A nanobody against Vibrio HypA

The target is HypA from Vibrio sp. vnigr-6D03, a maturation factor that helps deliver nickel to hydrogenase.

Target sequence: MHEMSICESIVQTLDQQAQQQSFSRVKTVCLEIGQLASVEIDALTFCFDVVANDTIAHGAELVIERVAGSAWCEPCQRTVALEARYSPCQYCGSFGLLLTGGDEMRIKEVEVN

Starting nanobody: QVQLVESGGGLVQAGGSLRLSCAASGYTDSIYLMGWFRQAPGKEREGVAAMFIEDGSTLYADSVKGRFTISRDKGKNTVYLQMDSLKPEDTATYYCAALLSSSFSGSGSQWGQGTQVTVSS

A model of the two together, with the target as the first chain:
Amino acid sequence: MHEMSICESIVQTLDQQAQQQSFSRVKTVCLEIGQLASVEIDALTFCFDVVANDTIAHGAELVIERVAGSAWCEPCQRTVALEARYSPCQYCGSFGLLLTGGDEMRIKEVEVN
Amino acid sequence: QVQLVESGGGLVQAGGSLRLSCAASGYTDSIYLMGWFRQAPGKEREGVAAMFIEDGSTLYADSVKGRFTISRDKGKNTVYLQMDSLKPEDTATYYCAALLSSSFSGSGSQWGQGTQVTVSS
Repeated sequence: MHEMSICESIVQTLDQQAQQQSFSRVKTVCLEIGQLASVEIDALTFCFDVVANDTIAHGAELVIERVAGSAWCEPCQRTVALEARYSPCQYCGSFGLLLTGGDEMRIKEVEVN
Repeated sequence: QVQLVESGGGLVQAGGSLRLSCAASGYTDSIYLMGWFRQAPGKEREGVAAMFIEDGSTLYADSVKGRFTISRDKGKNTVYLQMDSLKPEDTATYYCAALLSSSFSGSGSQWGQGTQVTVSS
């Protein structure tokens, strides 16, 4: 479900860019997907193959770059790694850390004809 | 391991209907996403429809929206593709595919052998 909406947004963005920049085929789409973004990569790729059908992105290679989770821990005054969005700080056990990375979902670059 | 077997393909006149079935067997508890793809000779394989097994959410290629419907049985081990208002451009080999949970290790997509759909003018 989440992956479906992401794929629809990607193709809509590509269509808009193609109209603005006059390209007609997308060869590669590189995405930045954070580890905390709650996105299953295999499902995203599967759904992309359906949504990209009959668009300029048909047959395009989908390249995923994962971004590790990170957050600022105010009590520790340091950035700590997170494997899950609501995990406590591994050093002091504090909750409610301020995310600093790992929730990205964006198109990083596109290779066109 | 999971095995997928498609059935229901055939020859039909334009405007007609077909219903494809994809029966899954083996370690099916790990399947979370199933879909249909098709490939005409000399063309790239393309996605047609997909369904998330847990909540039944569906996704369709633009060219088939309103004409094709993906569905499943109560056992969740068989998905169907109801194809209405068929056009000659729907002619292709149709493949069922499933994604398996990565928690089992060695997960990934599983594919059937394909079933031929031919739509004549």

The site is largely helical. Target M4, A43, F46, C47, V50 and V51 form a nonpolar patch, bordered by acidic E8, E40, D42, D49 and D54, with M1 and N53 on nearby loops. The nanobody meets it with all three CDRs and part of its framework. Numbering runs sequentially along each chain, not by an antibody scheme, and residues belong to the binder unless assigned to the target. All structures and effects here come from a prediction model, and real binding may differ.

Round 1. Y32Q+A50S+L59W+A97K is predicted to weaken binding severely. In the starting design, Y32 lies against target E40 and A43, both alanines meet target F46, and L59 covers target M4, E8, C47 and V51. The variant has no dependable placement. Polar groups beside the target's phenyl ring are a plausible problem, but no single swap can be blamed.

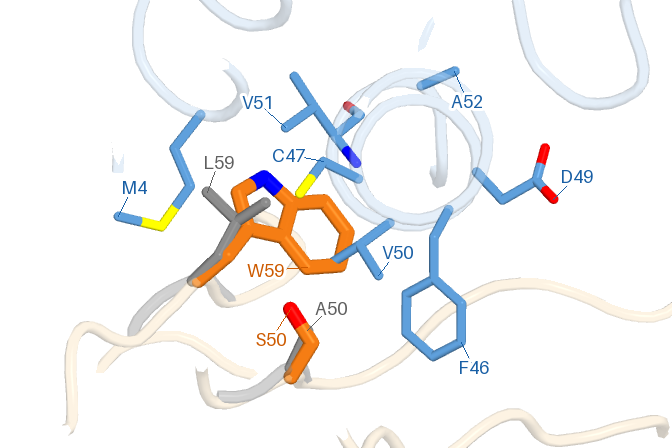
L59W and A50S laid onto the earlier pose near target M4, F46, C47 and V51, with old side chains gray, new ones orange and target residues blue. In every panel, a dashed line is a polar contact in that particular model; only those that persist from model to model count as bonds in the text.

Round 2. Y32L alone is predicted to weaken binding. The CDR1 tyrosine rests on target E40 and A43, and with leucine the model is unsure how the proteins meet. An aromatic ring with a polar tip probably suits this partly acidic edge better than a plain hydrocarbon.

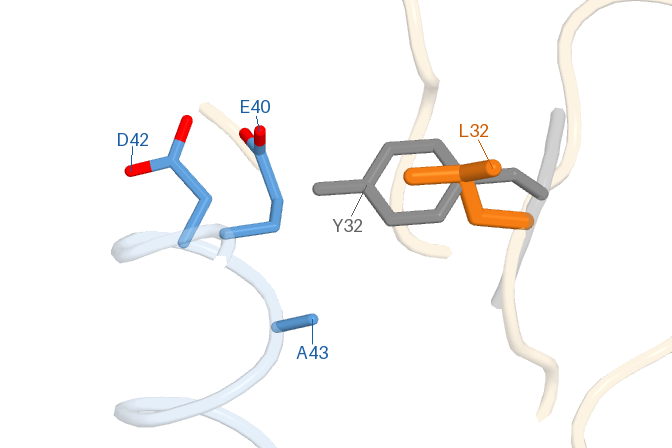
Y32L beside target E40, D42 and A43.

Round 3. With L99A, predicted binding falls sharply. This CDR3 leucine spans target D42, A43 and F46, and trimming it leaves no reliable complex. A methyl group is presumably too short to cover the same surface.

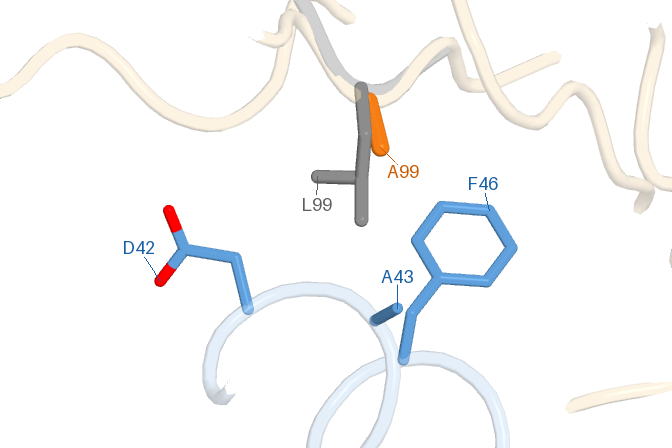
L99A superimposed on the earlier pose, with target D42, A43 and F46.

Round 4. L59Q is predicted to weaken binding greatly. Leucine in this CDR2 position lies over target M4, C47 and V51 and reaches target E8; the glutamine variant cannot be placed with confidence. In these surroundings, an amide seems a poor substitute for the leucine's nonpolar contact.

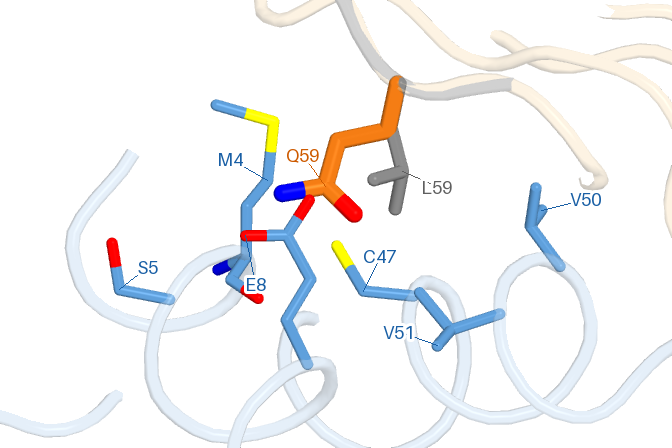
L59Q laid onto the earlier pose, facing target M4, E8, C47 and V51.

Round 5. L99N brings a large predicted loss of binding. Asparagine is close to leucine in size, yet the model finds no convincing arrangement to replace the one against target D42, A43 and F46. Together with round 3, this suggests that the position needs nonpolar character as well as reach.

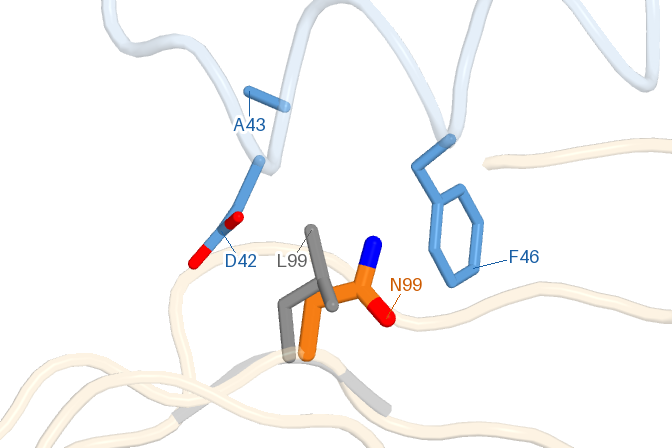
L99N superimposed on the earlier pose, near target D42, A43 and F46.

Round 6. For D55G, the model predicts much weaker binding. The aspartate only grazes target M1, but without it the docking becomes uncertain. So faint a contact does not explain the result; glycine may loosen the CDR2 turn.

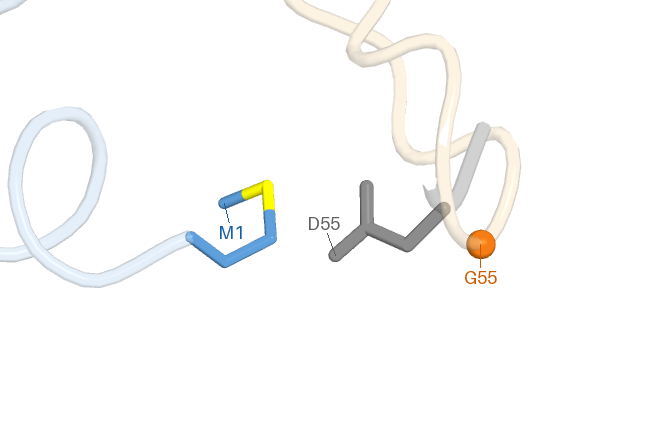
D55G next to target M1.

Round 7. A50G+L59G+A97V+S102K is predicted to weaken binding substantially, and no trustworthy pose emerges. The glycines remove side chains that met target F46 and the surface around target M4 and C47. Valine adds bulk beside target F46, while lysine replaces a serine with no consistent contact. Lost nonpolar coverage is a reasonable guess, though the effects cannot be separated.

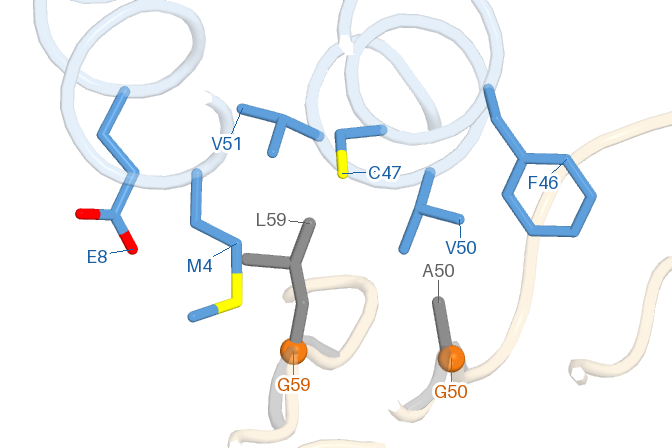
L59G and A50G laid onto the earlier pose, with target M4, F46, C47 and V51.

Round 8. M34A is predicted to strengthen binding, and this variant replaces the starting design as the running best. Methionine and alanine both merely brush target F46, so the contacts offer no explanation. This position usually points into a nanobody's core, and the smaller residue may let CDR1 settle differently.

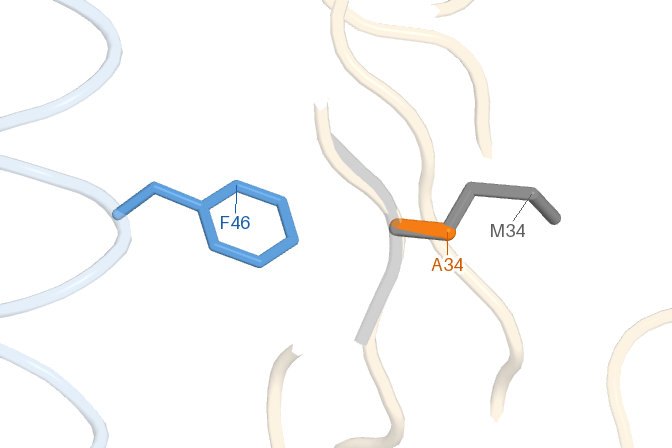
M34A near target F46.

Round 9. On the M34A background, L59R weakens predicted binding considerably. The leucine now sits against target M4, C47, V50 and V51, and with arginine the model cannot settle on a complex. With CDR2 as it stands, a charged group may be unable to find a position that makes up for those nonpolar contacts.

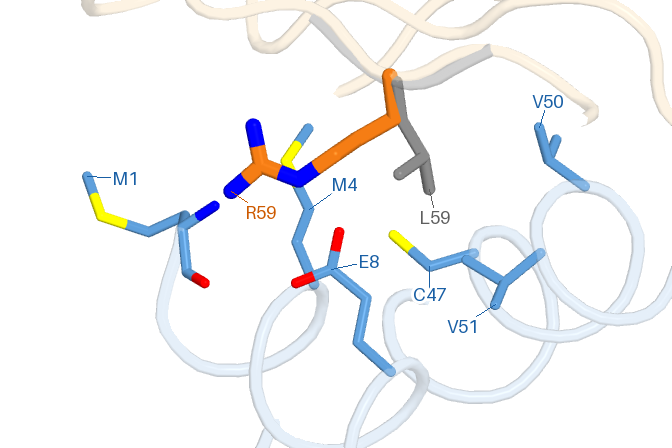
L59R superimposed on the earlier pose, with target M4, E8, C47, V50 and V51.

Round 10. F52V+S57V+L59F+A97W is predicted to weaken binding by a wide margin. Beforehand, F52 meets target M1, M4 and C47, S57 meets target M4, L59 covers the adjoining patch and A97 touches target F46. Afterwards the orientation is unresolved. All the new residues are hydrophobic, so greasiness alone is evidently not enough, though the individual culprit is unknown.

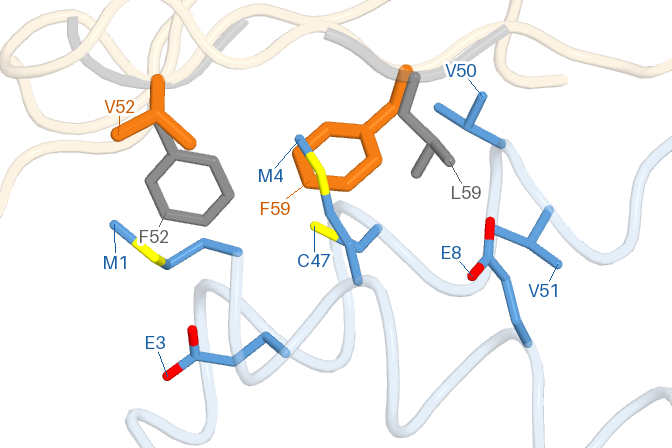
L59F and F52V laid onto the earlier pose, near target M1, M4, C47 and V51.

Round 11. F52D is predicted to strengthen binding and joins M34A in the running best. The phenylalanine touched target M1, M4 and C47, whereas aspartate keeps only M1. Around it, Y32 and L33 gain contact with target M1 and D55 hydrogen bonds to that residue's backbone, while L59 loses target V50. Removing the ring may let the start of the target chain nestle between CDR1 and CDR2, among polar groups suited to its backbone.

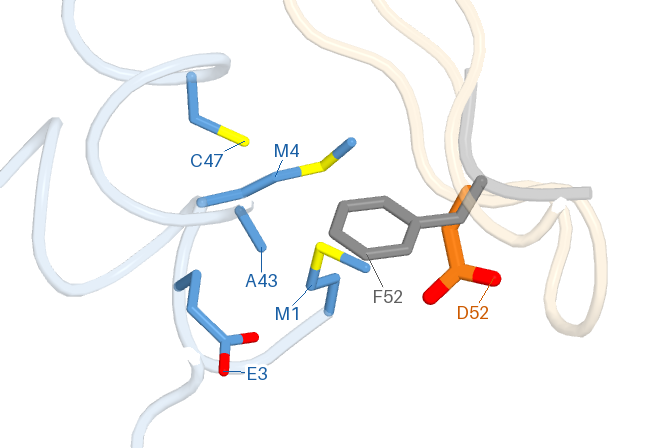
F52D with target M1, E3, M4, A43 and C47.

Round 12. S57D+T58V+L59R+S109P is predicted to strengthen binding, and the whole set is carried forward. R59 gives up the leucine's contact with target C47 but still lies along target M4, E8 and V51, and forms a salt bridge with that glutamate. D57 retains the serine's hydrogen bond to the target M1 backbone, and V58, like threonine, only skims target M4. P109 reaches target F46, where serine had no lasting contact. Elsewhere, L33 picks up target C47, A50 picks up target V50, and the G106 backbone hydrogen bonds to target D42.

No swap can take sole credit. Still, the arginine that fared badly in round 9 is now accommodated, perhaps because the altered neighbors let it reach target E8.

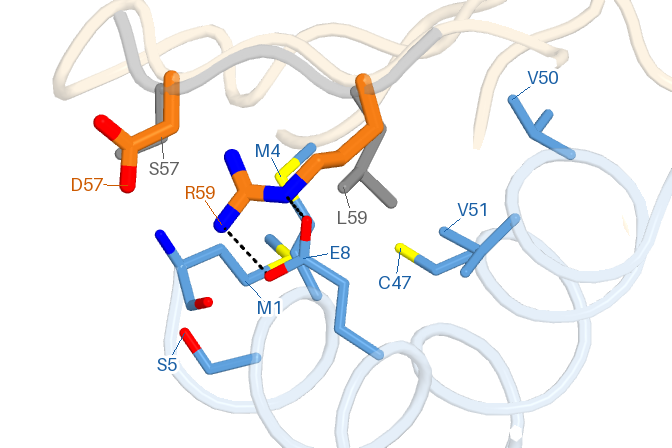
L59R and S57D with target M1, M4, E8, C47 and V51.

Round 13. R59Y is predicted to weaken binding markedly. Tyrosine touches target M1 and M4 and hydrogen bonds to the M1 backbone, but the salt bridge to target E8 and the contact with target V51 disappear. L33 also loses target C47, and A50 loses target V50. The new hydrogen bond apparently cannot repay the lost charge pair and looser fit.

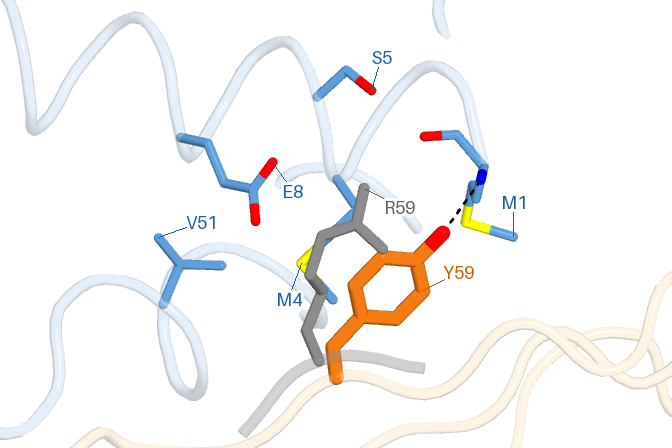
R59Y with target M1, M4, E8 and V51.

Round 14. Predicted binding weakens with L33F. The ring keeps the leucine's contacts with target M1, A43 and F46 but trades target C47 for M4, which D57 now touches too. Y32 loses target M1, and the backbone hydrogen bond between framework G47 and target D49 goes. The extra bulk probably shifts the nanobody enough to disturb contacts some distance away.

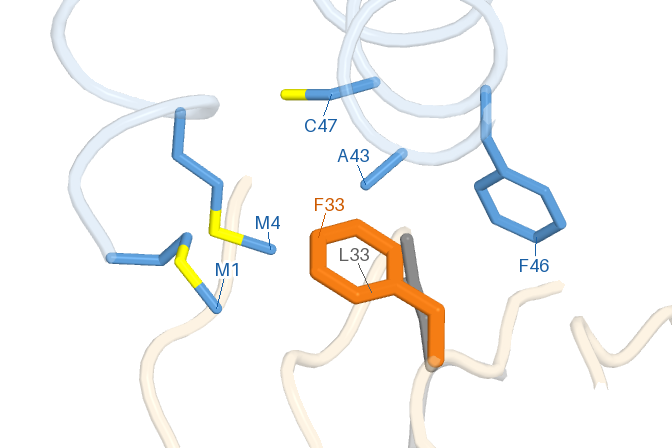
L33F among target M1, M4, A43, F46 and C47.

Round 15. L99Y is predicted to weaken binding drastically. The leucine still sits against target D42, A43 and F46 in the running best, and the tyrosine variant has no well-defined binding mode. Smaller, more polar and larger replacements have all fared badly, which points to a close fit for leucine.

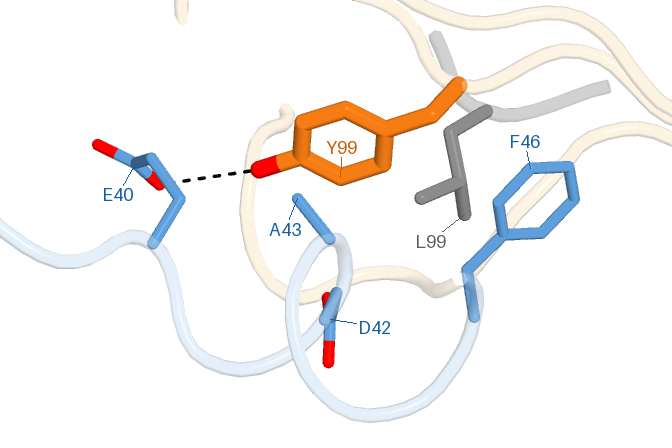
L99Y beside target E40, D42, A43 and F46.

Round 16. V58A leaves predicted binding essentially unchanged, and the running best keeps its valine. Either residue makes only glancing contact with target M4. Y32 gains target A43, while the backbone bond from G47 to target D49 is lost. The valine therefore seems unlikely to have driven the gain in round 12.

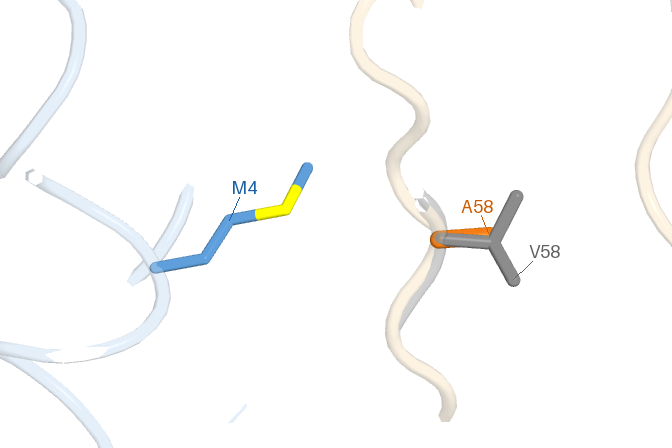
V58A near target M4.

Round 17. With G35D, binding is predicted to become far weaker. The glycine lies just within reach of target F46, and the aspartate variant cannot be docked convincingly. Having no side chain may be what matters here, since a carboxylate would probably crowd the target's ring and be poorly hydrated.

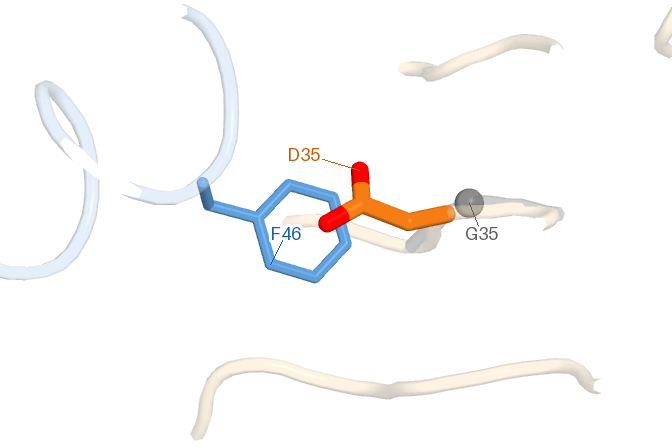
G35D laid onto the earlier pose, beside target F46.

Round 18. A97F causes a steep drop in predicted binding. The alanine's methyl group meets target F46, and with phenylalanine no credible complex is found. The larger ring likely takes up room that the target's ring needs. This agrees with the poor showing of lysine, valine and tryptophan here, although those came with other swaps.

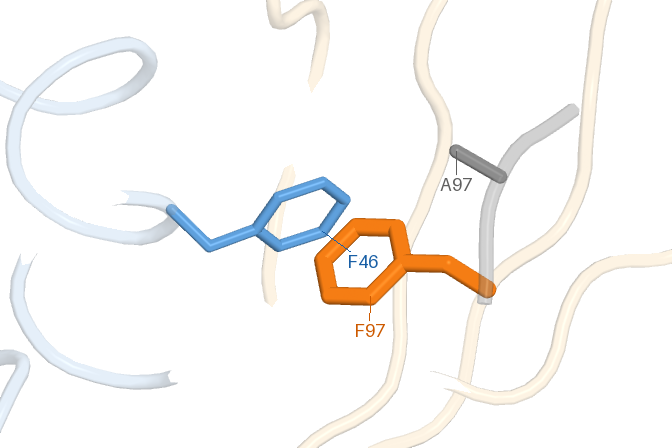
A97F next to target F46.

The best design overall is the one from round 12, carrying M34A+F52D+S57D+T58V+L59R+S109P. It is predicted to bind much more strongly than the starting nanobody, and its interface is modelled with confidence.

Final nanobody: QVQLVESGGGLVQAGGSLRLSCAASGYTDSIYLAGWFRQAPGKEREGVAAMDIEDGDVRYADSVKGRFTISRDKGKNTVYLQMDSLKPEDTATYYCAALLSSSFSGSGPQWGQGTQVTVSS

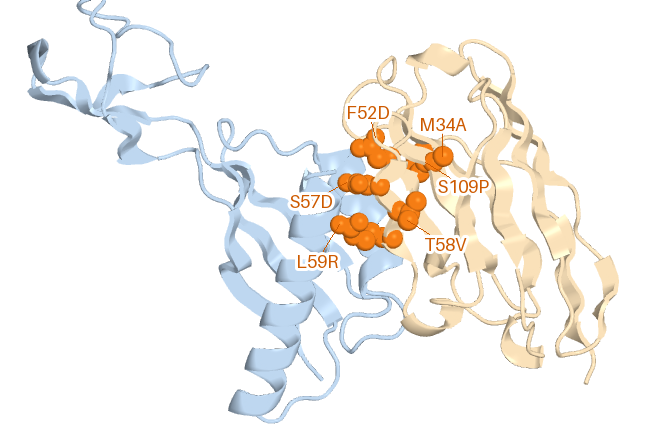
The whole final complex, with the target pale blue, the binder pale orange and side chains that differ from the start as orange spheres.

The predictions favor a snug, nonpolar cradle for target F46, built from L33, F37, A50, A97, L99 and P109. Leucine is preferred at 33 and 99, and small residues at 35 and 97 appear to leave the ring room. Alanine is favored over methionine at 34, for reasons the contacts do not reveal.

Around that center, the model favors polar partners. Y32 hydrogen bonds to target E40, and aspartates at 52 and 57 lie by target M1, with aspartate at 55 also worth keeping. Position 59 suits a side chain that covers target M4 and V51: leucine in the original setting, or arginine paired with target E8 alongside the other swaps of rounds 11 and 12. Framework G47 and S63 supply hydrogen bonds to target D49, N53 and D54, though neither was varied.

The predictions argue against added bulk or buried charge beside target F46, against shortening L99 or making it polar, and against trading the salt bridge at 59 for an aromatic ring.